Biochemist: Which surface of the target does this minibinder cover?

Structural biologist: An exposed strand and the neighbouring helix of 4-hydroxybenzoyl-CoA thioesterase from Sporocytophaga. All structures and binding outcomes here are computed, not measured.

Biochemist: The target sequence is: MGIVWHGNYLKFFEDGRDAFGKEFDLDFVELYSSQGYLTPLVTANCDYKRPLRLQEKAIVETTFVPTEAAKIIFDYKIYRDTPQGRELLTTGKTIQVFLKDGELSITNPDCYQQWKEKWLYKKG

The 63-residue binder starts as: QLYLVASRYAVFLFVRATRLPDGSLRVRLEFEFVEPPPGSDEEREEFYRRRYRELEREYRRRQ

This is the structural model for those sequences.
Amino acid sequence: MGIVWHGNYLKFFEDGRDAFGKEFDLDFVELYSSQGYLTPLVTANCDYKRPLRLQEKAIVETTFVPTEAAKIIFDYKIYRDTPQGRELLTTGKTIQVFLKDGELSITNPDCYQQWKEKWLYKKG
Amino acid sequence: QLYLVASRYAVFLFVRATRLPDGSLRVRLEFEFVEPPPGSDEEREEFYRRRYRELEREYRRRQ
């Protein structure tokens, strides 16, 4: 059983972000197509603690990090659950910013602020 | 909720979304890294589709 090449982990993070967007209505393709915002990565890091082997099941955990800044920040963990507990394989972080018409958006786009209020600041 | 996604290097099984007590939002995406046998792009894509269907059936049985 071989070992997963380390370049694939950034792609696992991307898949985690895509799943996050579908679950919480933060679809990056829709942001561009309907709102004109690109959301490029400005930071991507990955810390490899233990290898993931081929044909092993694992979990990519993608956690949105709240911020007042006009940034989309995710923390990641890749792990597997075992009968003895969770085994952490990899951690990571990505940071995206907002570009519109080739310019960096310094303030939160209205659509992003509305998203934050809907999903993060909801009161019970 | 189940999202089954096939890619060149992994077949994803399902997704769990959670709102944490502190207000943070989290998604867990279970996946299996599978390398296809050597072949054309079409053969590789068919391999992933087959694996995807197998996992989808397994998931439905677990329901």

How do they meet?

Structural biologist: The binder's third strand pairs with the target's strand, pointing binder Leu25, Val27, Leu29, Phe31 and Phe33 toward the helix. Each mutant is compared with the parent, the best design so far, and its edits carry forward only if it becomes the parent.

Biochemist: What does L4R+S24R+Y59W do?

Structural biologist: Binder Ser24 grazes target Thr63, Phe64 and Pro66; Leu4 and Tyr59 have no lasting contact. Predicted binding is improved, making this the parent. Arg24 rests against target Thr63 and Pro66 while the other two stay clear, so its longer side chain may be responsible, though it isn't tested alone.

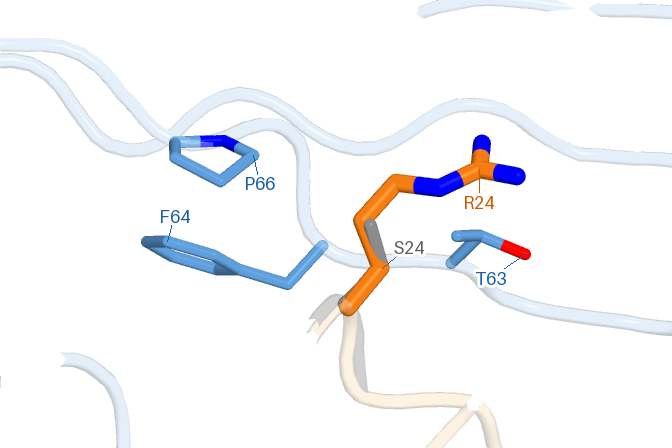
S24R beside target Thr63 and Pro66, with the old side chain gray, the new one orange and target residues blue. These views use one predicted model apiece and draw its polar contacts as dashes; the description keeps to bonds found in a majority of the models.

Biochemist: And Y9P+E30P+F31W?

Structural biologist: Binder Tyr9 touches target Asn8, Glu30 touches target Ile59, and Phe31 nestles among target Phe12, Leu52, Val60 and Ile78. The modelled interface deteriorates. Trp31 reaches target Asp15 but leaves Leu52 and Ile78, and the prolines make little contact. Lacking a backbone NH, they may also disturb their strands.

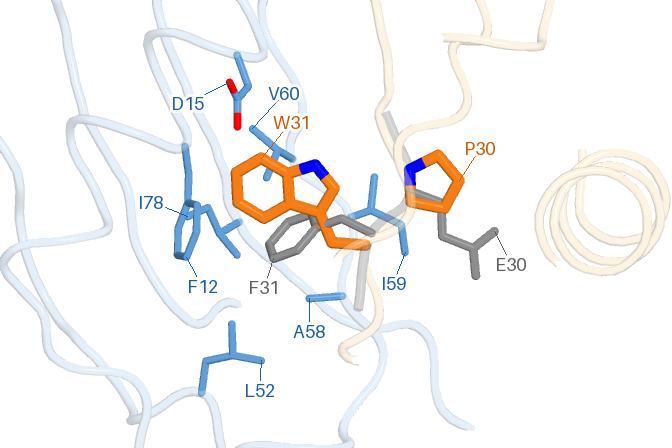
F31W and E30P near target Phe12, Leu52 and Ile59.

Biochemist: What about R19F+V27P?

Structural biologist: Binder Arg19 hydrogen-bonds to the backbone of target Trp119. Val27 pairs with target Thr62 and sits against Ala19, Phe20, Glu23 and Phe24 on the target helix. Predicted binding is greatly reduced. No reliable pose emerges, but I suspect proline breaks the strand pairing.

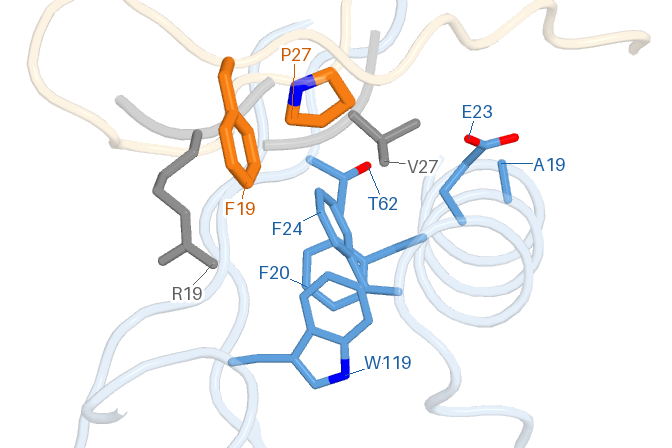
V27P and R19F overlaid on the parent's pose, near target Phe20, Thr62 and Trp119.

Biochemist: How does R28M+E30D fare?

Structural biologist: Binder Arg28 forms a salt bridge with target Glu61 and a hydrogen bond with target Tyr79; Glu30 lies on target Ile59. Predicted binding is essentially unchanged, so the parent stays. Met28 keeps the packing without those bonds, and Asp30 only brushes the strand. Relief of repulsion from nearby target Arg86 may offset the losses.

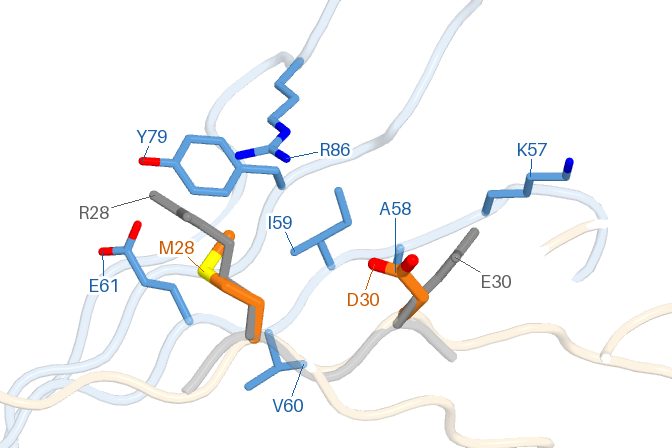
R28M and E30D near target Ile59, Glu61 and Arg86.

Biochemist: And Y3S+R28Y+F31L?

Structural biologist: Binder Tyr3 skims target Ala19 and Lys22, Arg28 bridges to target Glu61, and Phe31 occupies its hydrophobic pocket. The set is predicted to be harmless, without gain. Ser3 loses contact, Tyr28 still covers target Ile59 and Glu61, and Leu31 retains target Phe12, Ala58 and Val60, which apparently suffices.

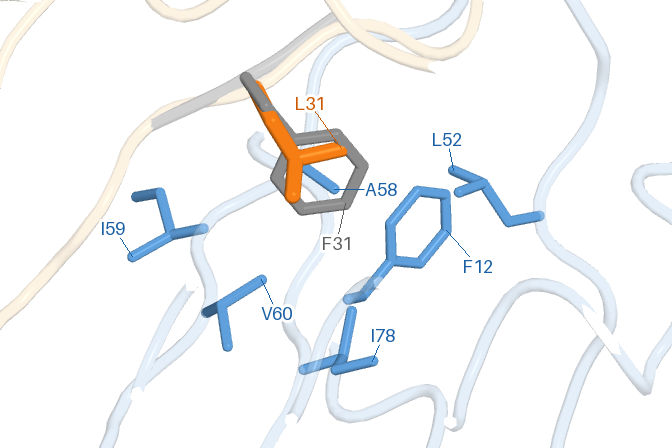
F31L among target Phe12, Leu52 and Val60.

Biochemist: What happens with Y3E+Y9L+L25F?

Structural biologist: Binder Leu25 sits among target Phe20, Phe24, Trp115, Trp119 and Leu120, while the tyrosines lie by target Lys22 and Asn8. This mutant is inferior by the score. Phe25 loses target Trp115, Glu3 makes no contact, and Leu9 hardly reaches target Asn8. The aromatic pocket may accommodate leucine better than a rigid ring.

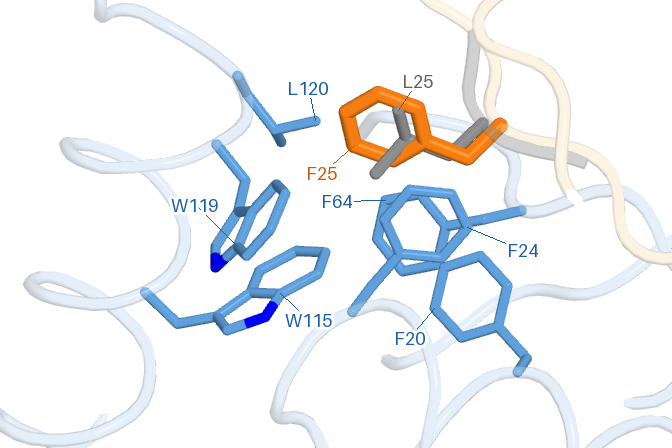
L25F among target Phe20, Phe24, Trp115 and Trp119.

Biochemist: And L13I+V27Y+L55Q?

Structural biologist: Binder Leu13 touches target Lys57, Leu55 grazes it, and Val27 faces the target helix. Predicted binding is reduced. Ile13 and Gln55 both leave that lysine, while Tyr27 keeps valine's partners. Crowding by the ring or the lost packing could explain it.

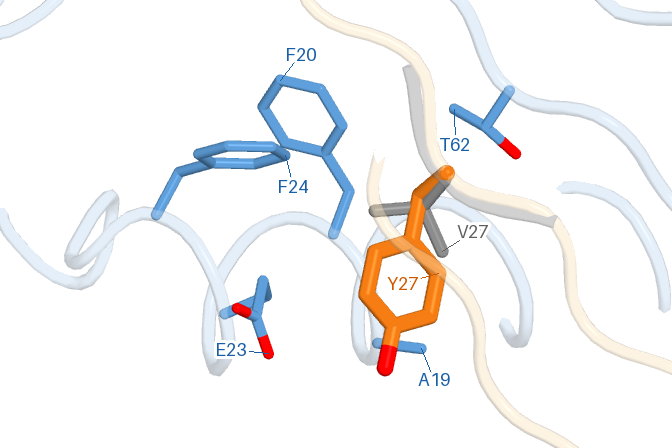
V27Y against target Ala19, Phe20, Glu23 and Phe24.

Biochemist: What of Y9E+R19V?

Structural biologist: Binder Tyr9 contacts target Asn8, and Arg19 bonds to target Trp119. The modelled interface is about as good as before. Glu9 just brushes target Asn8 and Val19 target Phe24, so neither original contact seems essential. That points to V27P in the earlier R19F+V27P mutant.

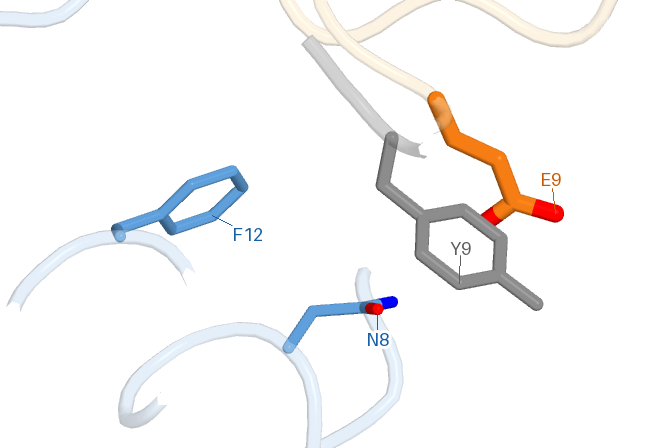
Y9E near target Asn8 and Phe12.

Biochemist: And R24L+E35R?

Structural biologist: Binder Arg24 lies on target Thr63 and Pro66, and Glu35, in a loop, on target Leu54. The pair is predicted to be harmful. Leu24 keeps the same partners, whereas Arg35 only skims target Leu54 and Gln55. Looser loop packing may contribute, but the contacts don't settle it.

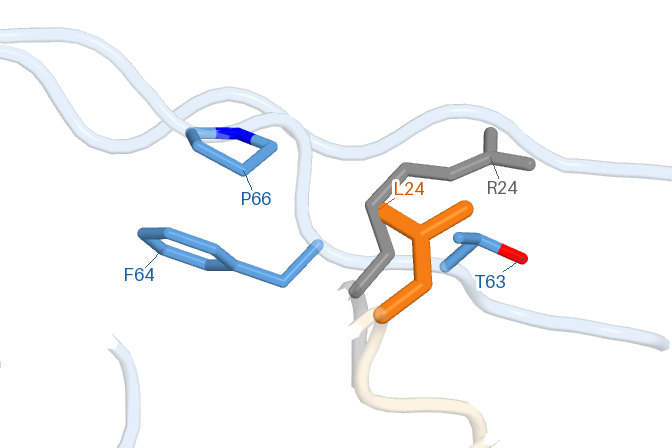
R24L beside target Thr63 and Pro66.

Biochemist: How about F14L+E30L+F31Y?

Structural biologist: Binder Phe14 has no stable contact, Glu30 touches target Ile59, and Phe31 sits by target Phe12. The modelled interface improves, and this becomes the parent. Leu14 meets target Glu23, Leu30 gives target Ile59 a nonpolar neighbour, and Tyr31 hydrogen-bonds to target Asp15. The binder helix also gains salt bridges to target Lys57 and Asp81. The new hydroxyl plausibly helps, though three edits share the result.

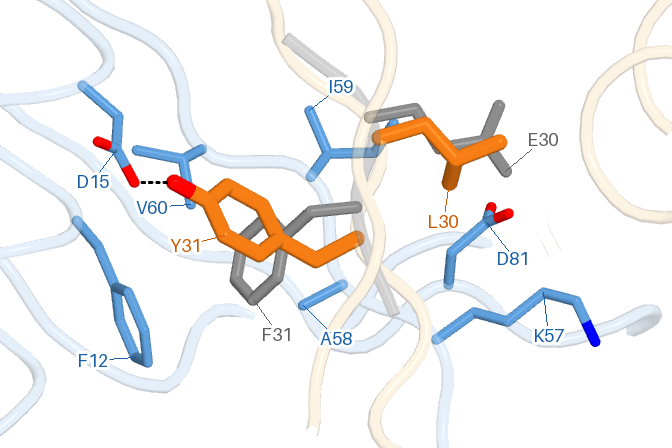
F31Y and E30L near target Phe12, Asp15 and Ile59.

Biochemist: What does V5P+L29H do?

Structural biologist: Binder Val5 grazes target Phe12; Leu29 touches target Asp15 and pairs with target Val60. Predicted binding is reduced. Pro5 makes no contact, and His29 keeps the pairing while adding packing against target Val60. Proline may distort the first strand, or polar histidine may be costly to bury.

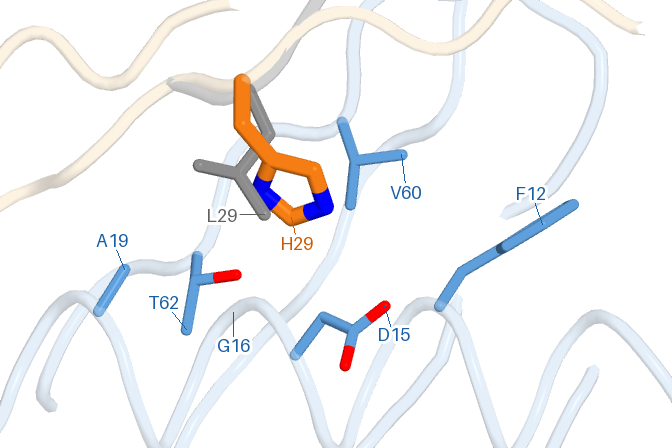
L29H near target Asp15, Val60 and Thr62.

Biochemist: And L29H+Y52A+R57E?

Structural biologist: Binder Leu29 has those same partners, while Tyr52 and Arg57, on the binder helix, have none. Again the mutant is inferior by the score. His29 sits as before, and the helix positions remain clear of the target. Histidine is the common suspect, although the other edits could affect the binder's fold.

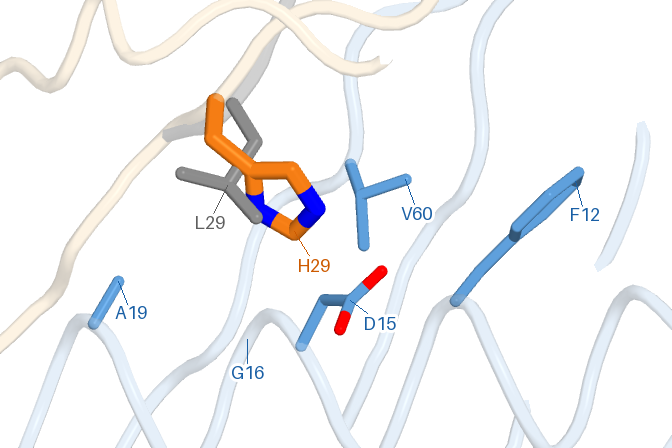
L29H near target Asp15, Ala19 and Val60.

Biochemist: What about F12V+R16D?

Structural biologist: In the binder's second strand, Phe12 touches target Asp15 and Arg16 has no regular partner. The pair is predicted to be helpful and joins the parent. Neither new residue holds a contact, so the cause is unclear. It may be indirect: binder Leu29 now reaches target Ala19, and binder Trp59 reaches target Ile59.

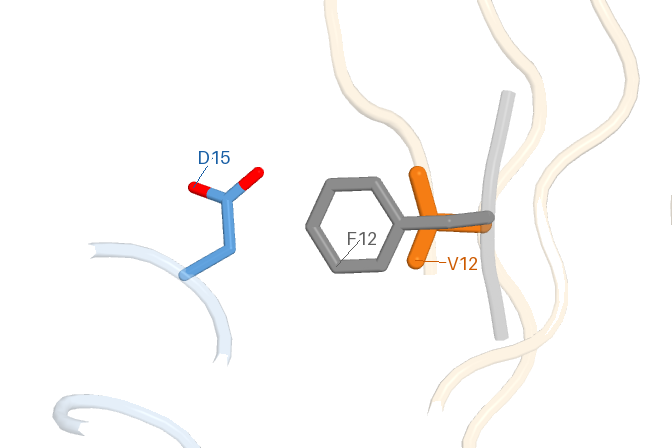
F12V beside target Asp15.

Biochemist: And Y31F+E32D+L55I?

Structural biologist: Binder Tyr31 bonds to target Asp15; Glu32 forms a salt bridge with target Lys57, which binder Leu55 also touches. The modelled interface deteriorates. Phe31 and Asp32 still pack but lose those polar bonds, and Ile55 loses contact. Any of these losses could matter.

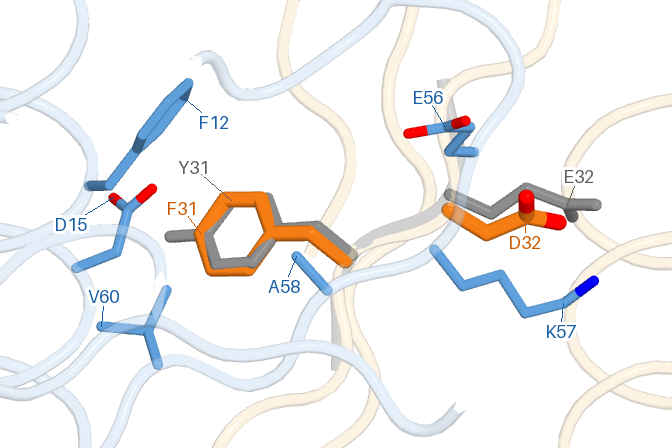
Y31F and E32D near target Asp15 and Lys57.

Biochemist: How does L14A+R24F+W59M fare?

Structural biologist: Binder Leu14 touches target Glu23, Arg24 target Thr63 and Pro66, and Trp59 target Ile59. Predicted binding is sharply reduced. Phe24 adds target Val65, but Ala14 and Met59 lose their contacts. Binder Leu25 also loses target Trp119, and binder Arg26 its salt bridge to target Glu61. The smaller side chains may remove support around the paired strand.

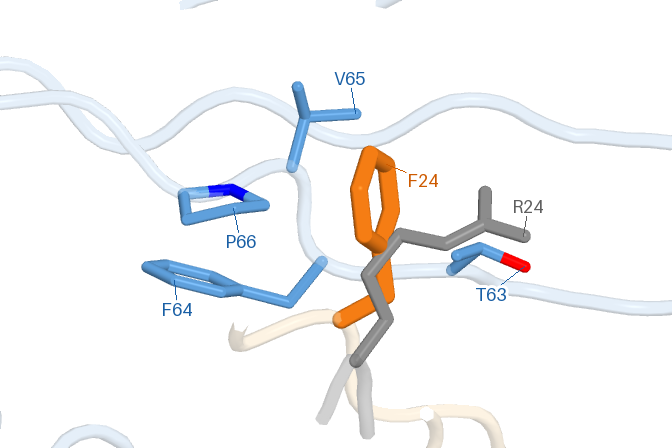
R24F beside target Thr63, Val65 and Pro66.

Biochemist: And D16E+Y31M?

Structural biologist: Binder Asp16 stays off the target, and Tyr31 bonds to target Asp15. These edits are predicted to be harmful. Glu16 also stays clear, while Met31 packs against target Phe12, Asp15 and Val60 without the side-chain hydrogen bond, again suggesting that the hydroxyl matters.

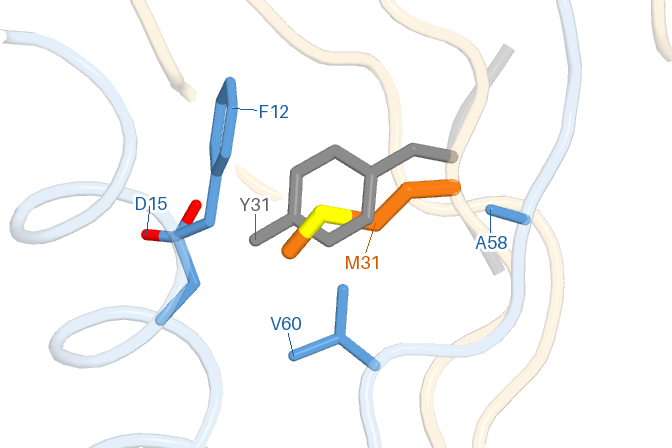
Y31M near target Phe12, Asp15 and Val60.

Biochemist: Which design is best overall?

Structural biologist: The one carrying L4R+F12V+F14L+R16D+S24R+E30L+F31Y+Y59W. It is far superior to the start by the score, with a confidently predicted interface.

Its sequence is: QLYRVASRYAVVLLVDATRLPDGRLRVRLLYEFVEPPPGSDEEREEFYRRRYRELEREWRRRQ

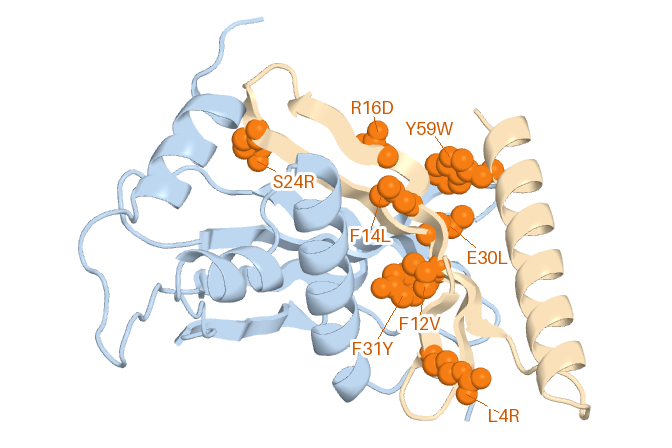
The final complex, with the target pale blue, the binder pale orange and side chains that differ from the start as orange spheres.

Biochemist: What does this target want from a binder?

Structural biologist: The predictions favor a strand paired along target Ala58 to Phe64. On the binder, they favor leucine at 25 for the aromatic pocket, compact valine at 27, nonpolar leucine at 29, and tyrosine at 31 to combine packing with a hydrogen bond to target Asp15. Binder Phe33, never edited, covers a hydrophobic patch. Support appears to come from binder Leu14, Arg24 and Trp59, with Glu32 and Leu55 against target Lys57, while binder positions 9, 19 and 28 tolerate some change.

They disfavor proline in the pairing strand, rings at binder 25 or 27, histidine at 29, and trimming the supporting side chains. Since every mutant combines edits, each of these preferences remains an inference.